Substitutions in an antibody Fv against a Chitinophaga DUF1257 protein

The antibody covers a surface of the DUF1257 domain-containing protein from Chitinophaga that is built from helices, loops and the edges of strands. Acidic side chains run along one loop and the helix that follows it, with aromatic residues on either side. All structures and effects on binding described here are computed, and none has been measured.

Target sequence: MSVRFDIRPLITLGETQWNESVQKKEAFSIQTNMKSEGLIRNTLTKLYKAKINGKGNVFETVIYGCQLVFQMNGSGFYEVQYFYDVESGDVRALVDDIQAEYKGMVQDYVYNTIKAKAEEKGLVLEQEAVQKNQSIVLTFNLNG

Starting Fv: VH: EVQLVESGGGLVQPGGSLRLSCAASGFDEHPRASHWVRQAPGKGLEWVAAIFTIFGRSYYADSVKGRFTISADTSKNTAYLQMNSLRAEDTAVYYCSRKDFEENSPVWGQGTLVTVSS VL: DIQMTQSPSSLSASVGDRVTITCRASQDIFDFLAWYQQKPGKAPKLLIYSTDDLASGVPSRFSGSRSGTDFTLTISSLQPEDFATYYCQQTLEFPYTFGQGTKVEIK

Predicted starting complex, target first:
Amino acid sequence: MSVRFDIRPLITLGETQWNESVQKKEAFSIQTNMKSEGLIRNTLTKLYKAKINGKGNVFETVIYGCQLVFQMNGSGFYEVQYFYDVESGDVRALVDDIQAEYKGMVQDYVYNTIKAKAEEKGLVLEQEAVQKNQSIVLTFNLNG
Amino acid sequence: EVQLVESGGGLVQPGGSLRLSCAASGFDEHPRASHWVRQAPGKGLEWVAAIFTIFGRSYYADSVKGRFTISADTSKNTAYLQMNSLRAEDTAVYYCSRKDFEENSPVWGQGTLVTVSS
Amino acid sequence: DIQMTQSPSSLSASVGDRVTITCRASQDIFDFLAWYQQKPGKAPKLLIYSTDDLASGVPSRFSGSRSGTDFTLTISSLQPEDFATYYCQQTLEFPYTFGQGTKVEIK
């Protein structure tokens, strides 16, 4: 299956003109489970100090010379698109790293949200444990 | 100017071990992917391994999987290839490579020779 | 693993000749194919990436093309500095396999 894109360069502020008579190489798209633009931006900044152009449903960056375009799909997840001017295996590895860090950030966000809400309700953290599968178990005391 | 310098090659007996280094200079201190490619004397090129430094995620050719371990020390801007259980067919010049992002051209080291012989 | 079958293994040519080297992938690799040039005692040099895009500083006499899983490197007018060994490499997935190489020799 082939996918064609007209994707603006990351650092270009001028218009990219699309001409129907100009054939572009097919691009590839990697599906992800990432939904939060904010957490994706935090991930890219933390891992790569990335400069990100655009916002909302479409934004882009360049990492290790790979132009990556994050685009919201119809199911509410971002997909990552890239051009043939990079090695496909390298892009897959980068996206794997991005998704792994993103999942950690989701866990941290939920962890901090739960602790903040428990504090608001007067609950006292009794125990915190990290499981072998890297999940976090929090136990609260209701009489605190 | 960016440069890659391999070192650590030499003569080793079958079953032995050797650690290769790939020192980068002139690159930014940012995490970078590194690749190893080898070439047996008089033979073609063979991709060996790659590392992506943020999580230490690594990838290997089947011919070396389980015997070679690629690693990196980002504070020294250096990648390593630990080669264990060496065999005669591992005899080759080993090159390291990183992509030059501005020119979309990889930067290669000069190569280091590994000879596995009794 | 994706096999890359390169032909011919060697060829002899004169300065000014048109030279064609082919590489066949064992499966569809789309346009994820690179061509490298290597001279004796030197590291490989990227000539073409993504099937037909010239790397920076590569002369326009080098070109690449594709028909299905068959890829072609063409040197339109061979120059003295082009006597070297040429390799194709697929970059769709690890391991990034190379073809066996083609040695271009002076006739």
């Amino acid at each position: 299956m082939s996918v064609r894109f007209d994707i603006r360069p990351l650092i270009t502020l001028g218009e990219t003109q699309w001409n129907e008579s100009v054939q572009k190489k097919e691009a590839f798209s990697i599906q992800t489970n990432m939904k939060s633009e904010g957490l994706i931006r935090n991930t890219l900044t933390k891992l790569y100090k990335a400069k990100i152009n655009g916002k909302g449903n479409v934004f882009e960056t360049v990492i290790y010379g790979c132009q990556l375009v994050f685009q919201m799909n119809g199911s509410g997840f971002y997909e990552v698109q890239y051009f043939y001017d990079v090695e496909s295996g390298d892009v897959r590895a980068l996206v794997d790293d991005i998704q792994a860090e993103y999942k950690g950030m989701v866990q941290d966000y939920v962890y901090n949200t739960i602790k903040a809400k428990a504090e608001e309700k007067g609950l006292v953290l009794e125990q915190e444990a990290v499981q072998k599968n890297q999940s976090i178990v929090l136990t609260f005391n209701l009489n605190g | 100017e960016v440069q890659l310098v391999e070192s650590g090659g030499g003569l080793v007996q079958p079953g032995g071990s050797l650690r290769l280094s790939c020192a980068a200079s002139g690159f930014d201190e940012h995490p970078r992917a590194s690749h190893w490619v080898r070439q047996a004397p008089g033979k073609g090129l063979e991709w060996v391994a790659a590392i992506f430094t943020i999580f230490g995620r690594s990838y290997y050719a089947d011919s070396v999987k389980g015997r070679f371990t690629i690693s990196a020390d980002t504070s020294k801007n250096t990648a390593y290839l630990q080669m264990n259980s060496l065999r005669a067919e591992d005899t080759a010049v080993y090159y390291c490579s990183r992509k030059d992002f501005e020119e979309n051209s990889p930067v290669w080291g000069q190569g280091t020779l590994v000879t596995v012989s009794s | 693993d994706i096999q890359m079958t390169q032909s011919p293994s060697s060829l002899s040519a004169s300065v000014g000749d048109r030279v064609t080297i082919t590489c066949r992938a064992s499966q569809d690799i789309f346009d994820f194919l690179a061509w490298y040039q290597q001279k004796p005692g030197k590291a490989p040099k990227l000539l073409i990436y993504s099937t037909d895009d010239l790397a920076s500083g590569v002369p326009s006499r080098f070109s690449g093309s594709r028909s299905g899983t068959d890829f072609t490197l063409t040197i339109s007018s061979l120059q003295p500095e082009d006597f070297a060994t040429y390799y194709c490499q697929q970059t769709l997935e690890f391991p990034y396999t190379f073809g066996q190489g083609t040695k271009v020799e002076i006739k």

Residues are numbered sequentially along each chain, not by an antibody numbering scheme. Each trial is compared with the reference, the best design up to that point.

Trial 1 makes the light-chain substitution T91->V in CDR-L3, where the threonine rests against target E87 and shares a backbone hydrogen bond with target S88. Predicted affinity rises, and the variant becomes the reference. Valine keeps these contacts and adds a backbone hydrogen bond to target G89. Heavy-chain P31 and F52 also reach target Y64, while heavy-chain R57 leaves target D96. Valine has nearly the shape of threonine, so the gain may come from a subtle reseating of the loop.

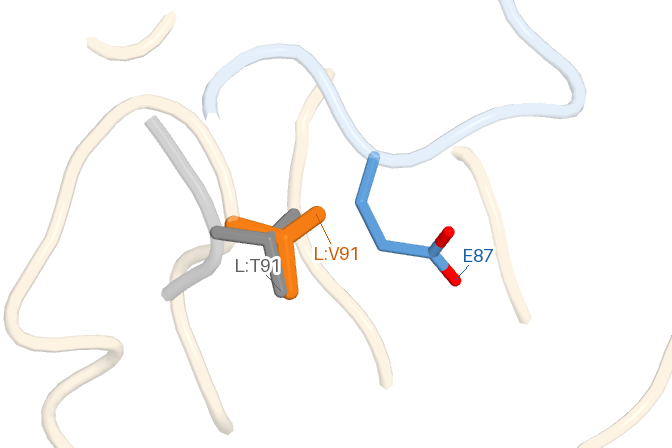
Light-chain T91->V beside target E87, with the old side chain in gray, the new one in orange and target residues in blue. The close-ups each come from a single predicted structure, whose polar contacts are dashed; the text counts only contacts that most of the models share.

Trial 2 tests heavy-chain R57->N in CDR-H2. The arginine forms a salt bridge with D97 on a target helix. Computed binding goes down sharply, and the variant cannot be placed reliably on the target. Asparagine is shorter and neutral, so loss of the charge pair is the likely cause.

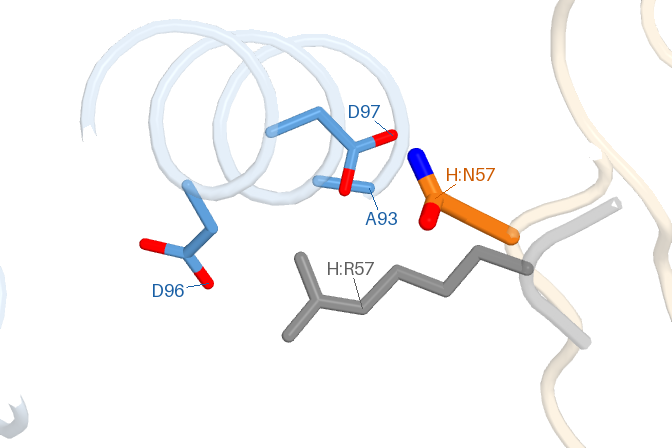
Heavy-chain R57->N with target A93, D96 and D97.

In trial 3, heavy-chain A33->S alters a CDR-H1 residue that only grazes target Y64 and D90. Predicted affinity falls. No dependable binding geometry emerges, and such faint contacts do not explain the loss.

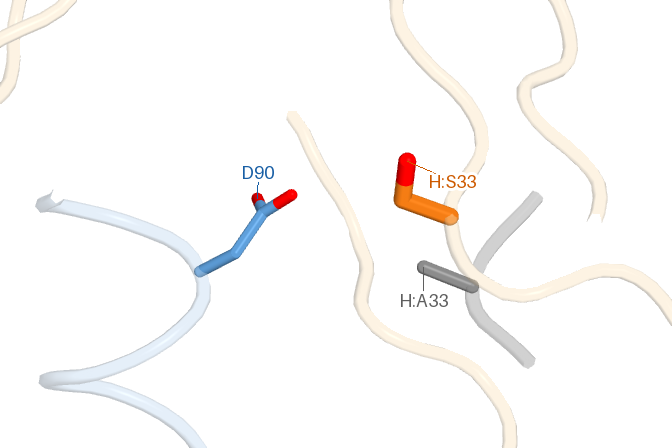
Heavy-chain A33->S near target D90.

Trial 4 introduces light-chain F30->L in CDR-L1. This phenylalanine touches target F28 in the starting design but has no consistent target contact in the reference. Computed binding drops steeply, leaving the placement of the Fv uncertain. The reference contacts offer no clear explanation, although the ring may shape its loop or meet target F28 intermittently.

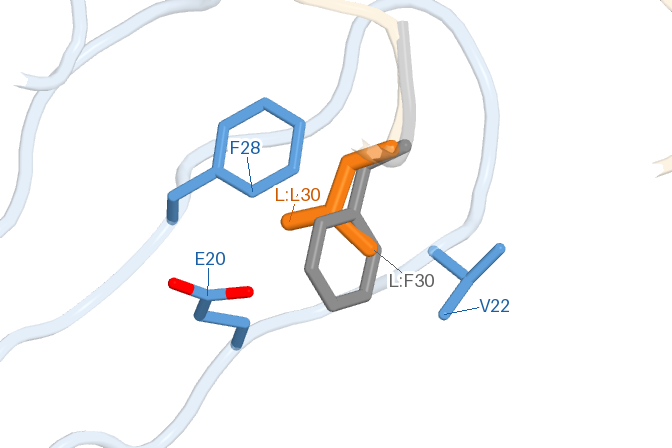
Heavy lines of contact aside, light-chain F30->L is shown with target E20, V22 and F28.

Heavy-chain F55->V, in trial 5, replaces a CDR-H2 ring that lies against the helical target residues L47 and D97. The result is a fall in predicted affinity. The complex is too uncertain for new contacts to be assigned, but valine is probably too short to reach this part of the target.

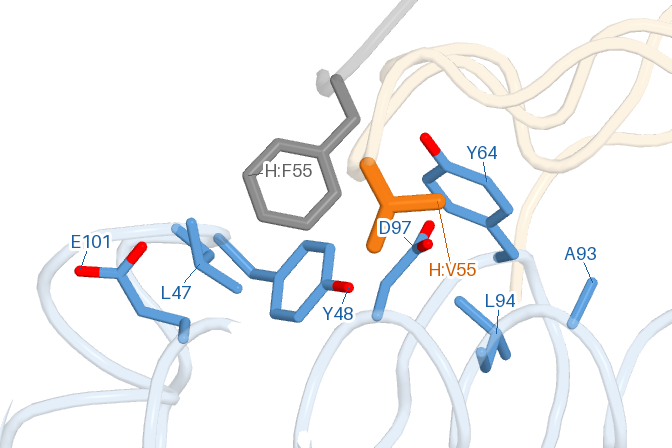
Heavy-chain F55->V with target L47, Y48, Y64, A93, L94, D97 and E101.

Trial 6 makes heavy-chain F52->N, also in CDR-H2, where the ring contacts target Y64, D90 and A93. Computed binding is essentially unchanged, and the reference stays. The Fv shifts, and the asparagine hydrogen-bonds to target D90. Heavy-chain H35 gains a hydrogen bond to target E87, and heavy-chain F55 moves from target L47 to Y64 and D90. Heavy-chain P31 and I54 lose target Y64 and Y48, respectively. The new polar contacts appear to offset the lost packing.

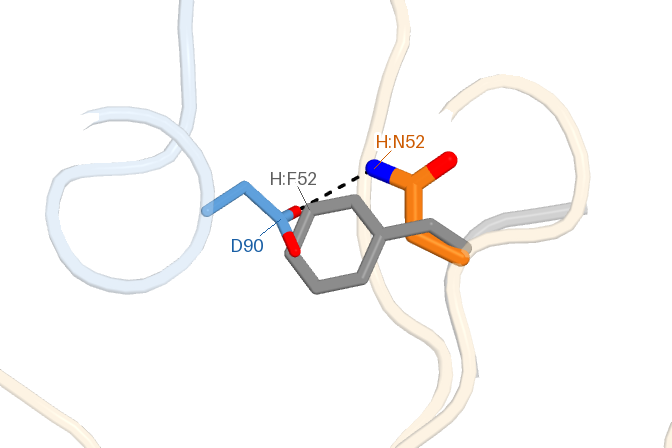
Heavy-chain F52->N beside target D90.

Trial 7 examines heavy-chain K99->Y in CDR-H3. The lysine makes a salt bridge with E87 in a target loop. Predicted affinity falls sharply, and no credible complex results. Tyrosine is bulkier and uncharged, which probably leaves the glutamate without a suitable partner.

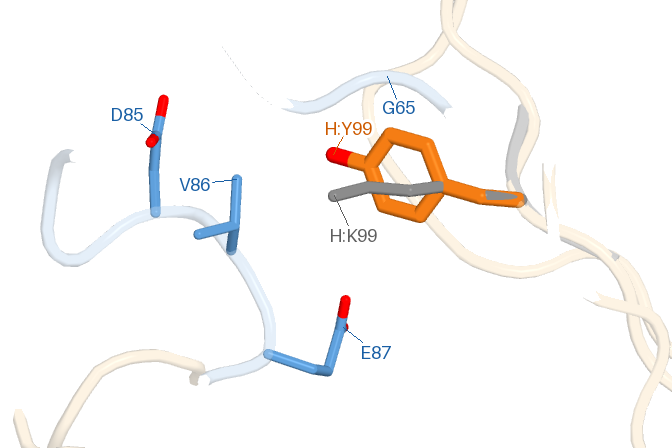
Heavy-chain K99->Y with target G65, D85, V86 and E87.

In trial 8, light-chain F32->M changes a CDR-L1 ring that sits against target F28, Y82, Y84 and S88. Computed binding goes down by a wide margin, with no settled position for the Fv. Methionine is hydrophobic but flexible, and it plausibly cannot replace a flat ring among the target's aromatic side chains.

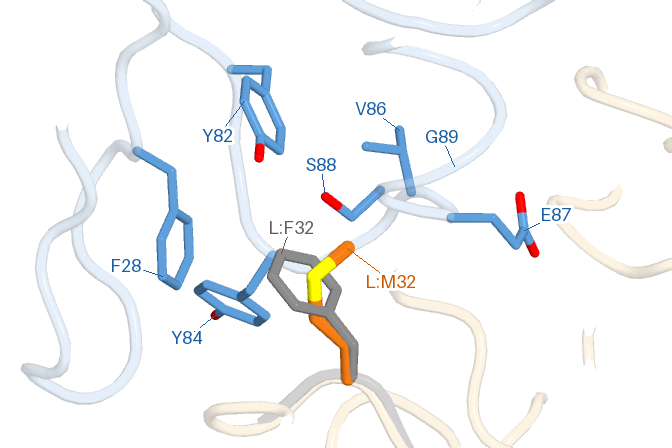
Light-chain F32->M with target F28, Y82, Y84, V86, E87, S88 and G89.

Trial 9 tests heavy-chain F101->P in CDR-H3, where the phenylalanine covers target loop residues Y64 and G65. Computed binding goes up, and this variant is the new reference. Proline makes no lasting contact with the target. Instead, heavy-chain R32 now lies against target Y64 and C66 and hydrogen-bonds to the Y64 backbone, while heavy-chain P31 and F52 lose their contact with Y64. Removing the ring may make room for the arginine, and proline may also stiffen CDR-H3.

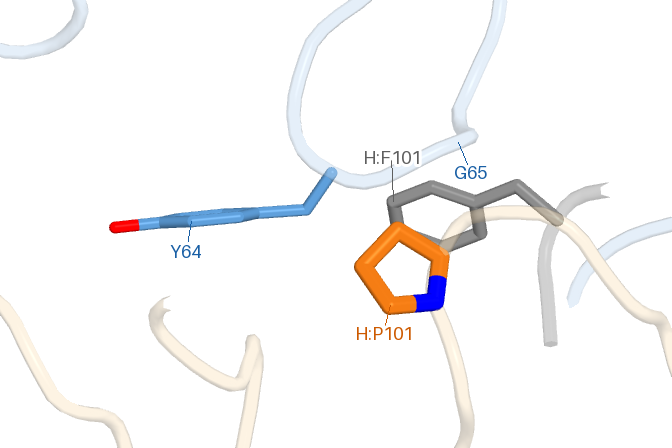
Heavy-chain F101->P with target Y64 and G65.

Light-chain Y96->R is the substitution in trial 10. This CDR-L3 tyrosine contacts target E87 and G89 and hydrogen-bonds to the backbone of G89 and D90, as well as to the D90 side chain. Predicted affinity falls steeply, and the binding geometry is unresolved. A positive charge evidently is not enough beside these acidic residues, probably because the site depends on the fit of the ring and its hydroxyl.

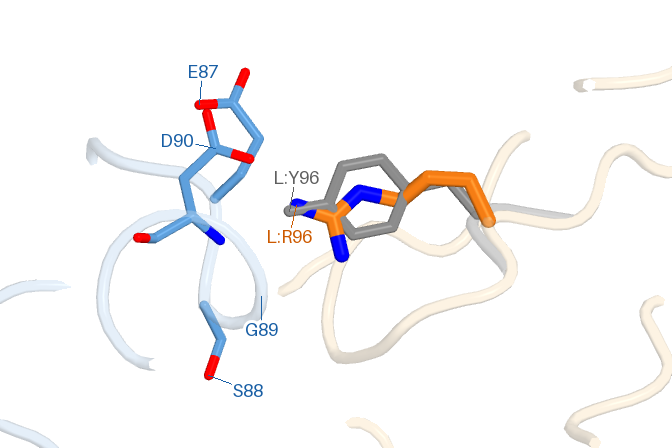
Light-chain Y96->R with target E87, S88, G89 and D90.

Trial 11 makes heavy-chain K99->L, again at the lysine paired with target E87. Computed binding goes far down, and no reliable complex is obtained. Leucine is smaller than tyrosine, so excess bulk alone seems unlikely to explain the losses here.

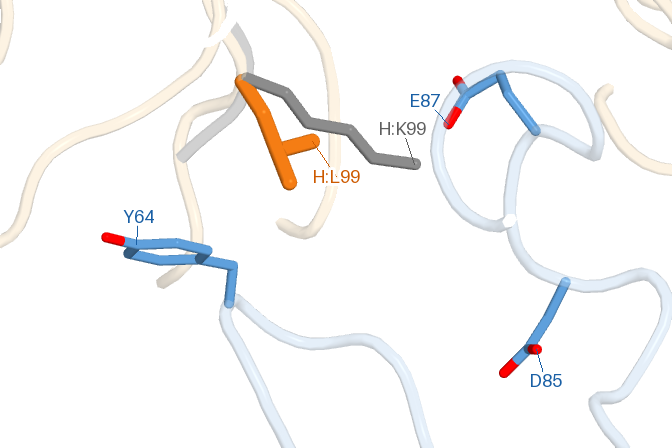
Heavy-chain K99->L with target Y64, D85 and E87.

Trial 12 puts heavy-chain K99->M at the same salt bridge to target E87. There is a large fall in predicted affinity, again without a trustworthy placement. Methionine approximates the shape and flexibility of lysine, so the three substitutions together point to the missing positive charge.

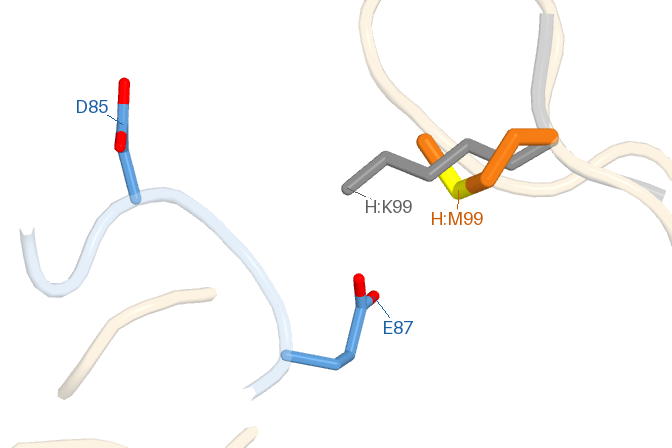
Heavy-chain K99->M with target D85 and E87.

Trial 13 introduces heavy-chain F55->R, where the ring now touches target L47, D97 and E101. Predicted affinity rises, and the substitution is carried into the reference. Arginine lies along target D97 and A100 and forms a salt bridge with E101, while neighboring heavy-chain I54 gains contacts with target L47 and D97. Unlike valine, arginine is long, and its charge probably suits this acidic helix better than a ring does.

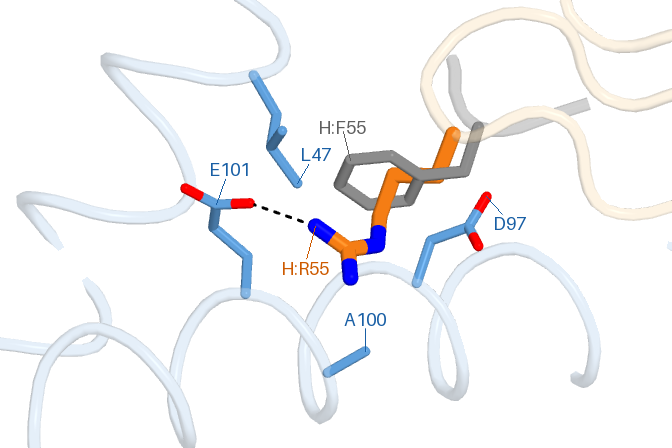
Heavy-chain F55->R with target L47, D97, A100 and E101.

In trial 14, heavy-chain F52->L replaces the ring resting on target D90 and A93. Computed binding goes down. Leucine touches target A93 and L94 but leaves D90. Heavy-chain I54 trades target D97 for Y64, and heavy-chain R57 loses its packing on target A93 and D96. Since asparagine retains contact with D90 and is tolerated, this position may need to engage that aspartate.

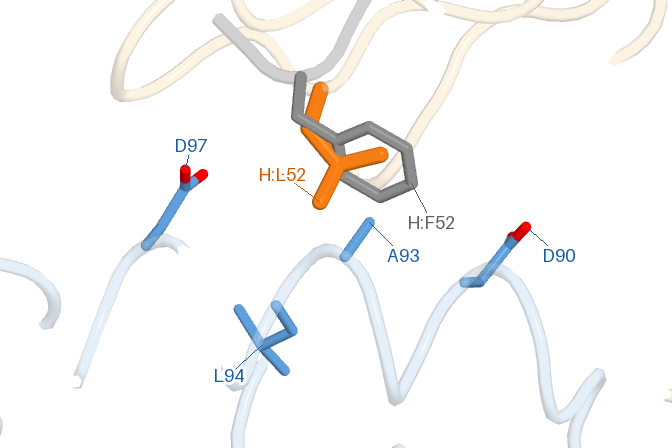
Heavy-chain F52->L with target D90, A93, L94 and D97.

The best design is that of trial 13, which combines light-chain T91->V with heavy-chain F101->P and F55->R. Its predicted affinity is far above that of the start, although the modelled interface is only moderately certain.

Final Fv: VH: EVQLVESGGGLVQPGGSLRLSCAASGFDEHPRASHWVRQAPGKGLEWVAAIFTIRGRSYYADSVKGRFTISADTSKNTAYLQMNSLRAEDTAVYYCSRKDPEENSPVWGQGTLVTVSS VL: DIQMTQSPSSLSASVGDRVTITCRASQDIFDFLAWYQQKPGKAPKLLIYSTDDLASGVPSRFSGSRSGTDFTLTISSLQPEDFATYYCQQVLEFPYTFGQGTKVEIK

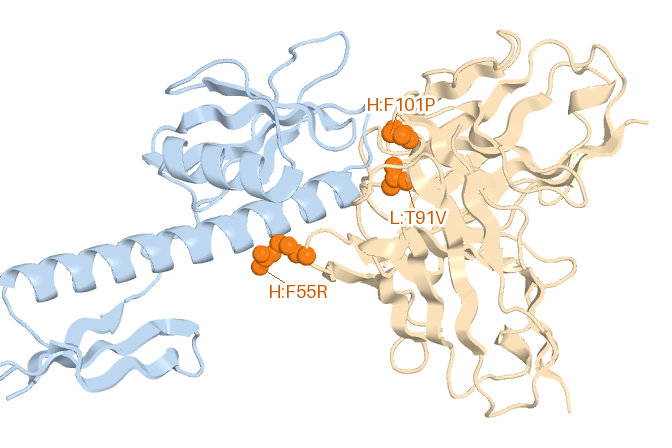
The final complex, with the target in pale blue, the Fv in pale orange and side chains that differ from the start as orange spheres.

The predictions favor long, positively charged heavy-chain residues facing the target's acidic loop and helix: K99 for E87, R57 for D97 and R55 for E101. Heavy-chain R32 also pairs with target E87 and D90 in the final model, though it is not itself tested. On the light chain, they favor aromatic F30 and F32 beside the target's aromatic patch, Y96 against target G89 and D90, and V91 along the target backbone. Light-chain D52 and D53, also untested, pair with target K25. Elsewhere on the heavy chain, proline is preferred to phenylalanine at 101, alanine to serine at 33, and phenylalanine or asparagine to leucine at 52. The changes to avoid are neutral residues at heavy-chain 57 or 99, a short side chain at heavy-chain 55, and replacement of the light-chain rings at 30, 32 and 96, even by an arginine that seems to match the target's charge.